Biochemist: The target is isopropylmalate/homocitrate/citramalate synthase from Cyanophyceae: MPEQQKEEFFYPTAHYRGEFTPENLAFNANLQEFAQRVSLLCGLETSGKIPPGEAYNQIKALWHELKESKKNLLDRIDTEDS

The starting nanobody, numbered sequentially, is: QVQLVESGGGLVQAGGSLRLSCAASGRTLVTYSMGWFRQAPGKEREFVAAINFNGRNTYYADSVKGRFTISRDNAKNTVYLQMNSLKPEDTAVYYCAAGKRLGGLRLESDYDYWGQGTQVTVSS

A model of the two together, with the target as the first chain:
Amino acid sequence: MPEQQKEEFFYPTAHYRGEFTPENLAFNANLQEFAQRVSLLCGLETSGKIPPGEAYNQIKALWHELKESKKNLLDRIDTEDS
Amino acid sequence: QVQLVESGGGLVQAGGSLRLSCAASGRTLVTYSMGWFRQAPGKEREFVAAINFNGRNTYYADSVKGRFTISRDNAKNTVYLQMNSLKPEDTAVYYCAAGKRLGGLRLESDYDYWGQGTQVTVSS
Repeated sequence: MPEQQKEEFFYPTAHYRGEFTPENLAFNANLQEFAQRVSLLCGLETSGKIPPGEAYNQIKALWHELKESKKNLLDRIDTEDS
Repeated sequence: QVQLVESGGGLVQAGGSLRLSCAASGRTLVTYSMGWFRQAPGKEREFVAAINFNGRNTYYADSVKGRFTISRDNAKNTVYLQMNSLKPEDTAVYYCAAGKRLGGLRLESDYDYWGQGTQVTVSS
């Protein structure tokens, strides 16, 4: 896992036994980051620190980044096999 | 329109310390992850350190672990690189970078905006 899952899972869910692969853990972390960044962008727009168009465009770019994260981690194609 | 401005570079003796700053202007980058790269003359630019947008995840090149510390102050829209126990091999132009990439922070392609660089020279 490239993010180095050395950080402890600070709040592990009891009995949740989904597939804890490095790729799934990394994607879950990226999904949590995506949500946090969207929330921050909303707050910046509400407080007038960025205009609505900028908030929209940054959220659109974040969605693109989440799609790339999914492609790289969940749809993983091992390029080293080639 | 987006400008990253590095400061704090200069000449320092081996064993010394410097603190680099990178301030964003023109647009807030508080929701971005930030990184530091460096390039010595005749060499490719290499990763030094990165910090996630919320400050919870930091990453370092092996050559600087334990000596360099990256941090950020979102209120000032600024990222810092504290450089301790400096060695002549740390001599380089240091670049600040900002990016929206989720997860990956070690590659140049993970970053969308780059500063002009600040020279750090470590003399023996």

Structural biologist: Every structure and outcome here reflects a computed view of the interface, not a laboratory measurement.

Biochemist: Does F53D/K100N in the binder weaken or strengthen binding?

Structural biologist: The start has no reliable pose, so Phe53 in CDR2 and Lys100 in CDR3 have no known partners. The pair is predicted to weaken binding, and the pose stays too uncertain to say why.

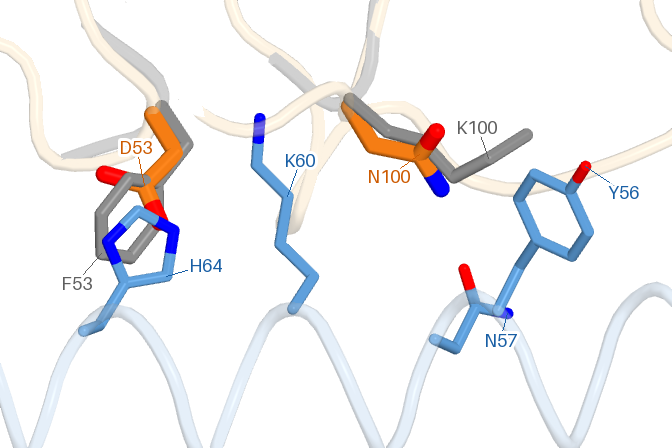
F53D/K100N near target Tyr56, Asn57, Lys60 and His64, with the old binder laid onto the new pose, old side chains gray, new ones orange and target residues blue. These views use one predicted model apiece and draw its polar contacts as dashes; the text goes by what most predictions agree on, which may be fewer bonds.

Biochemist: What would you expect from R101M, at an equally unplaced CDR3 residue?

Structural biologist: I expect weaker binding than the start, again with no trustworthy contacts to explain it.

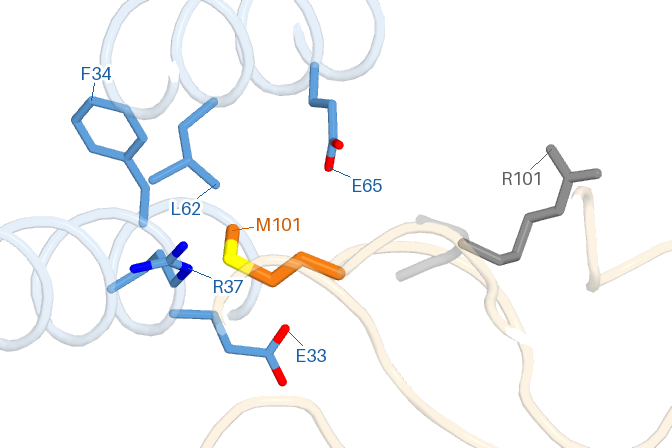
R101M near target Glu33, Arg37 and Glu65, with the old binder laid onto the new pose.

Biochemist: Should I expect N52F/F53L in CDR2 to boost binding?

Structural biologist: No, expect a decline. Neither version docks convincingly, so the cause is unclear.

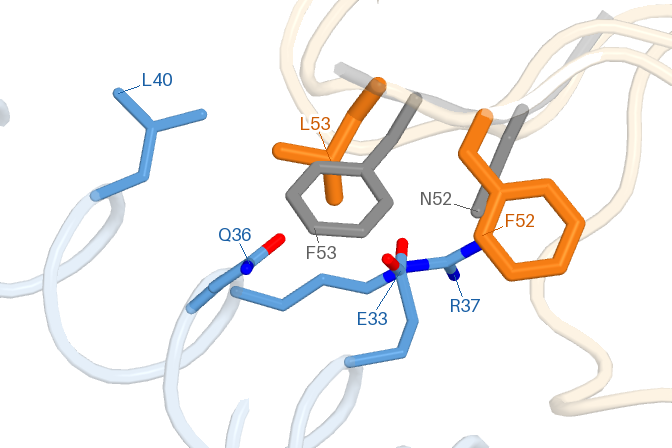
N52F/F53L with target Glu33, Gln36, Arg37 and Leu40.

Biochemist: Would binding suffer with V30M in CDR1?

Structural biologist: No, it is predicted to hold steady. Neither side chain can be placed reliably.

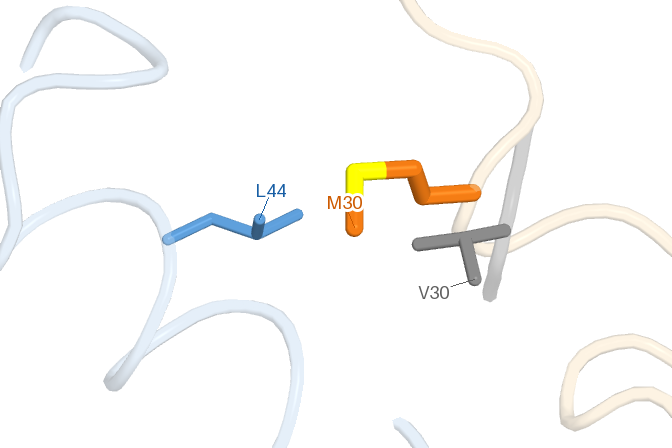
V30M with target Leu44.

Biochemist: How does G103A in CDR3 change binding?

Structural biologist: It erodes predicted binding, with no dependable pose before or after to suggest a reason. The start remains the running best.

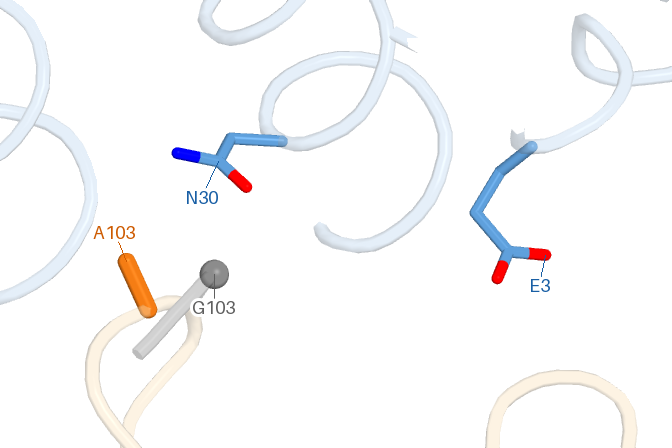
G103A with target Glu3 and Asn30.

Biochemist: Does T31I in CDR1 weaken or strengthen binding?

Structural biologist: Thr31 has no assignable contacts. The edit strengthens predicted binding, and this variant becomes the running best. A credible pose emerges, with Ile31 against target Arg37 and Leu41 and its backbone hydrogen-bonded to Arg37. Trading a hydroxyl for more hydrocarbon probably suits this leucine-bearing helix face.

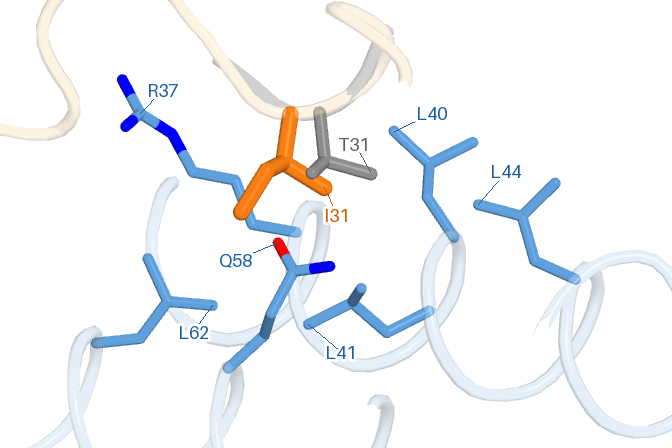
T31I with target Arg37, Leu40, Leu41 and Gln58.

Biochemist: What would you expect L102N to do, if anything?

Structural biologist: Leu102 in CDR3 lies against target Asn30, Glu33, Phe34, Glu65 and Leu66. I expect essentially no change, so leucine stays. Asn102 touches target Asn30, Glu65 and Ser69. Elsewhere, binder Lys100 loses a backbone hydrogen bond to target Arg37, while binder Asp112 escapes the like charge of target Glu65, so losses and gains may cancel.

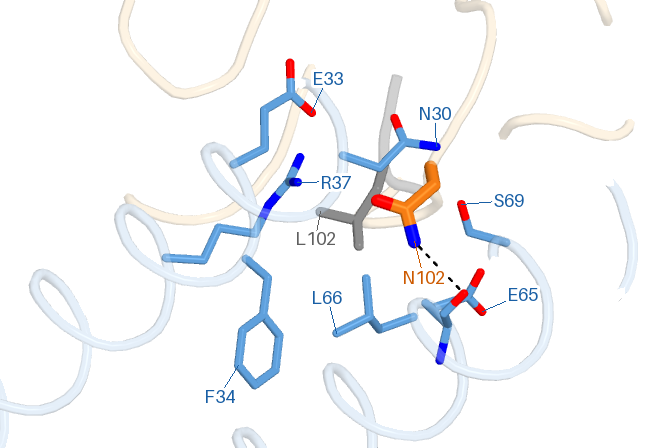
L102N with target Asn30, Glu33, Phe34, Glu65, Leu66 and Ser69.

Biochemist: Should I expect a boost from T28Y/K100L?

Structural biologist: Thr28 in CDR1 only grazes target Leu44, while Lys100 rests on target Ala61 and makes that backbone bond to Arg37. Yes, a large boost is predicted, and both edits join the running best. Tyr28 spreads across target Leu44, Lys49 and Ile50, and Leu100 meets target Leu62 while keeping the bond. Added nonpolar contact plausibly helps, though neither edit is tested alone.

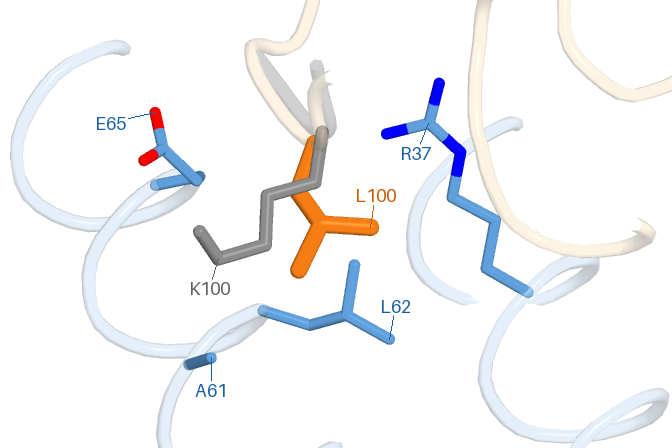
K100L with target Arg37, Ala61, Leu62 and Glu65.

Biochemist: If F53V were made, would binding suffer?

Structural biologist: Phe53 now covers target Glu33, Gln36, Arg37 and Leu40. Yes, modelled binding suffers badly. Val53 gains a backbone hydrogen bond to Glu33 but no longer reaches Gln36 or Leu40. It seems too short to span these turns of the helix.

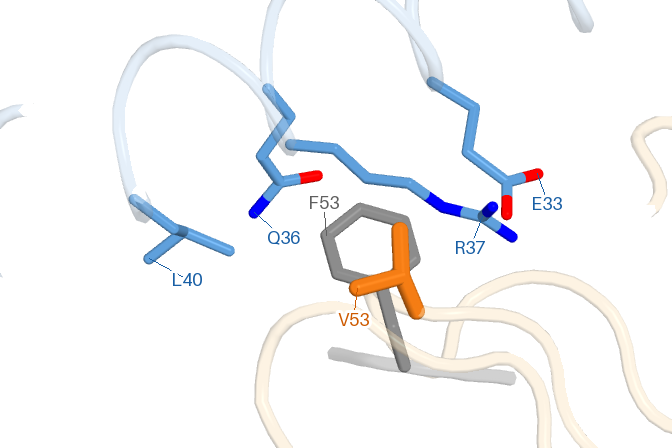
F53V with target Glu33, Gln36, Arg37 and Leu40.

Biochemist: Briefly, how does N54R change binding?

Structural biologist: Asn54 in CDR2 hydrogen-bonds to target Gln36. The edit erodes predicted binding. Arg54 keeps that bond and also leans on Gln36, so the contacts don't explain the decline.

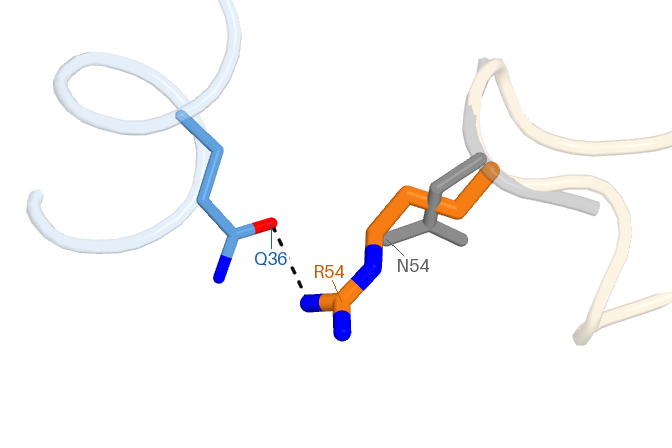
N54R with target Gln36.

Biochemist: Does Y28E weaken or strengthen binding, given the tyrosine's contacts with target Leu44, Lys49 and Ile50?

Structural biologist: Neither; the prediction is steady, and Tyr28 stays. Glu28 touches only Leu44, so the ring's wider coverage looks dispensable. That hints, without proving it, that Leu100 matters more in the earlier pair.

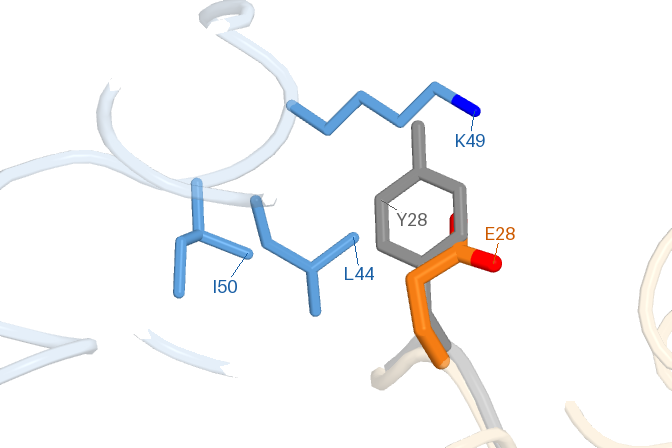
Y28E with target Leu44, Lys49 and Ile50.

Biochemist: What do you expect of N54V/R101V?

Structural biologist: Asn54 has its bond to target Gln36, and Arg101 forms a salt bridge with target Glu65. I expect much weaker binding. Val54 merely brushes Gln36, and Val101 makes a backbone hydrogen bond to target Arg37 in place of the bridge. Losing two polar side-chain interactions may be the cost, but their shares can't be separated.

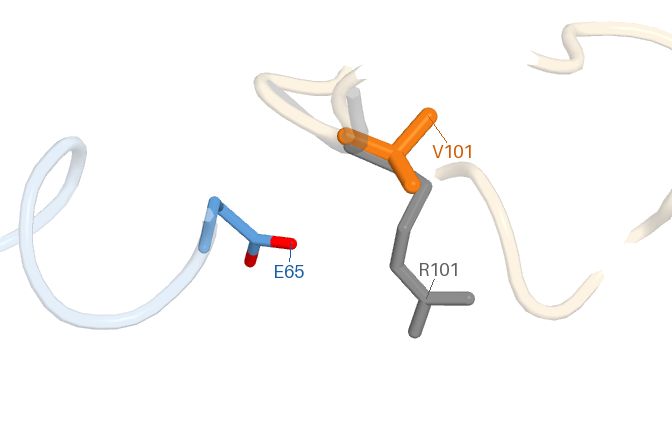
R101V with target Glu65.

Biochemist: Should I expect F53W to boost binding?

Structural biologist: It replaces the ring lying over target Glu33, Gln36, Arg37 and Leu40. No, expect a steep decline. Trp53 keeps all four partners and adds a hydrogen bond to Glu33, but binder Ser33 and Asn54 lose their bonds to target Arg37 and Gln36, respectively. The larger ring may push its neighbours out of position.

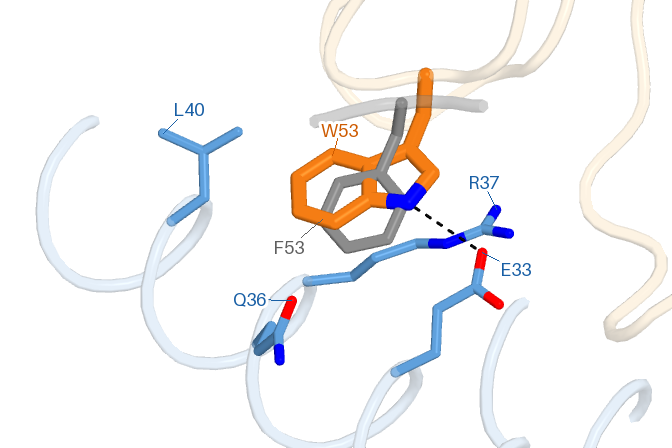
F53W with target Glu33, Gln36, Arg37 and Leu40.

Biochemist: Would binding suffer with R27P?

Structural biologist: Arg27 in CDR1 forms a salt bridge with target Glu54 and rests on Gln58. Yes, binding is predicted to suffer. Pro27 sits against target Lys49 and Ile50 instead, and binder Tyr28 shifts from target Leu44 and Lys49 to Glu54. Proline cannot supply the charge pair and probably reshapes the loop.

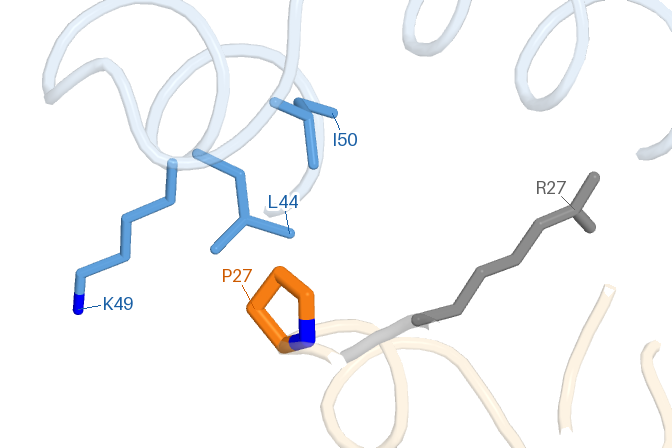
R27P near target Leu44, Lys49 and Ile50, with the old binder laid onto the new pose.

Biochemist: How does L102Q change binding?

Structural biologist: Leu102 still contacts target Asn30, Glu33, Phe34, Glu65 and Leu66. The edit boosts computed binding and enters the running best. Gln102 touches only Asn30, but hydrogen-bonds to its backbone. Glutamine's extra length may allow a bond that asparagine misses, although binder Leu100 and Gly103 lose backbone bonds to the target, so this is only a partial explanation.

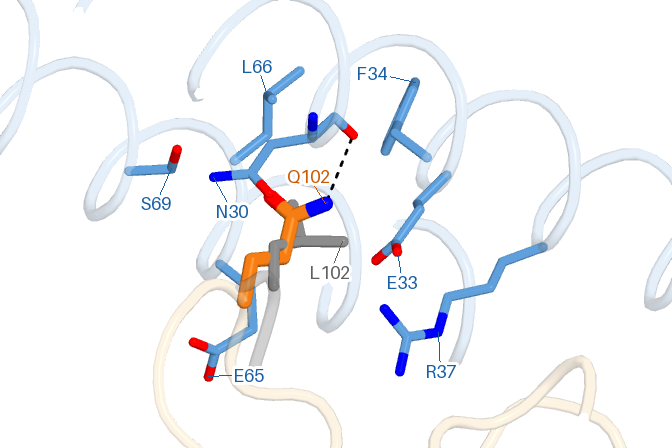
L102Q with target Asn30, Glu33, Phe34, Glu65 and Leu66.

Biochemist: Does F53L/L100P weaken or strengthen binding?

Structural biologist: Phe53 holds its patch from target Glu33 to Leu40, and Leu100 touches target Leu62. The pair greatly weakens predicted binding, and no reliable pose remains. Losing the ring or constraining CDR3 with proline could be responsible, but there are no contacts to judge by.

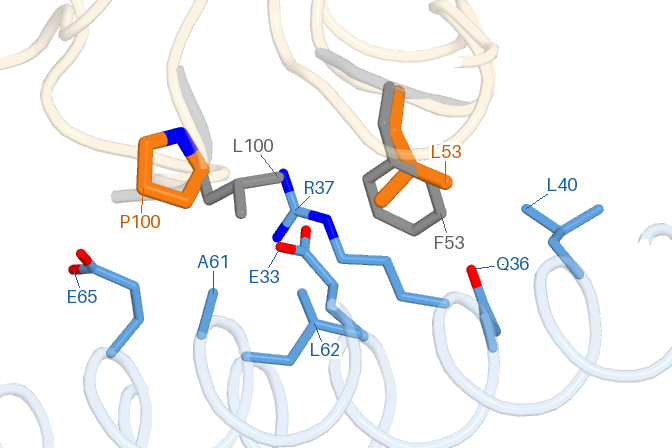
F53L/L100P near target Glu33, Arg37, Leu40 and Leu62, with the variant laid onto the earlier design's pose.

Biochemist: What, if anything, would you expect from Y32I?

Structural biologist: Tyr32 in CDR1 makes only glancing contact with target Arg37 and Gln58. I expect far weaker binding. The pose becomes uncertain, which those slight contacts don't account for; perhaps the tyrosine supports the binder's own loops.

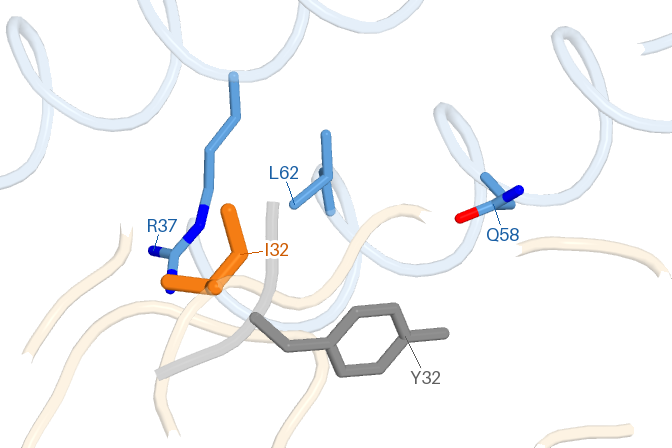
Y32I near target Arg37, Gln58 and Leu62, with the variant laid onto the earlier design's pose.

Biochemist: Should I expect a boost from Q102W?

Structural biologist: Gln102 touches target Asn30 and bonds to its backbone. No, expect a large decline. Trp102 contacts target Asn30, Glu33, Phe34, Arg37, Glu65 and Leu66 and hydrogen-bonds to Glu33, but the Asn30 bond goes, and binder Tyr28 leaves target Ile50. The bulky ring may alter how the whole binder sits, despite touching more residues.

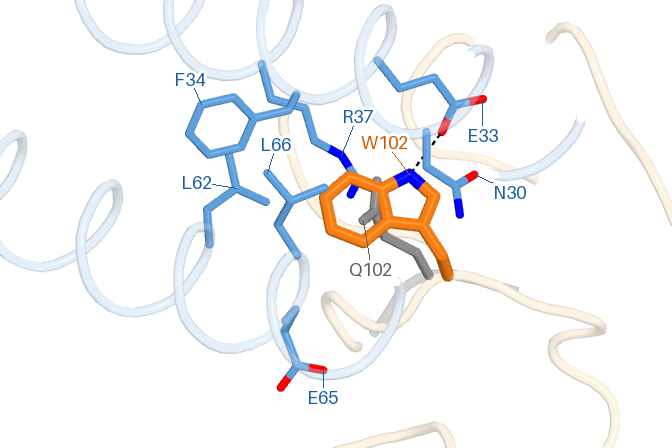
Q102W with target Asn30, Glu33, Phe34, Arg37, Glu65 and Leu66.

Biochemist: Which design is best overall?

Structural biologist: The one carrying T28Y/T31I/K100L/L102Q. It is predicted to bind far better than the start, with moderate confidence in its interface: QVQLVESGGGLVQAGGSLRLSCAASGRYLVIYSMGWFRQAPGKEREFVAAINFNGRNTYYADSVKGRFTISRDNAKNTVYLQMNSLKPEDTAVYYCAAGLRQGGLRLESDYDYWGQGTQVTVSS

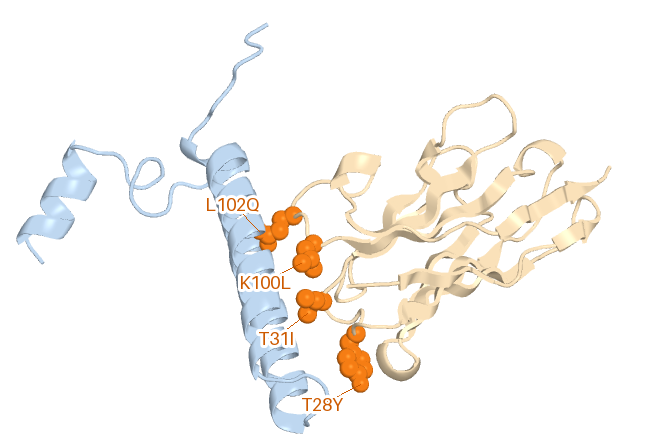
The final complex, target pale blue and binder pale orange, with the T28Y/T31I/K100L/L102Q side chains as orange spheres.

Biochemist: What does this target want from a binder?

Structural biologist: The predictions favor nonpolar side chains of fitting size against its helices. Binder Ile31 lies on target Arg37, Leu40, Leu41 and Gln58, binder Phe53 spans target Glu33 to Leu40, and binder Leu100 meets target Leu62. Around these they favor specific polar partners: Arg27 for target Glu54, Asn54 for target Gln36, and Gln102 for the backbone of target Asn30. Binder Ser33 also hydrogen-bonds to target Arg37, and binder position 28 accepts tyrosine or glutamate.

They also favor keeping binder Tyr32, Arg101 and Gly103, for less certain reasons. They disfavor shrinking or enlarging Phe53, proline at 27, arginine at 54 and tryptophan at 102.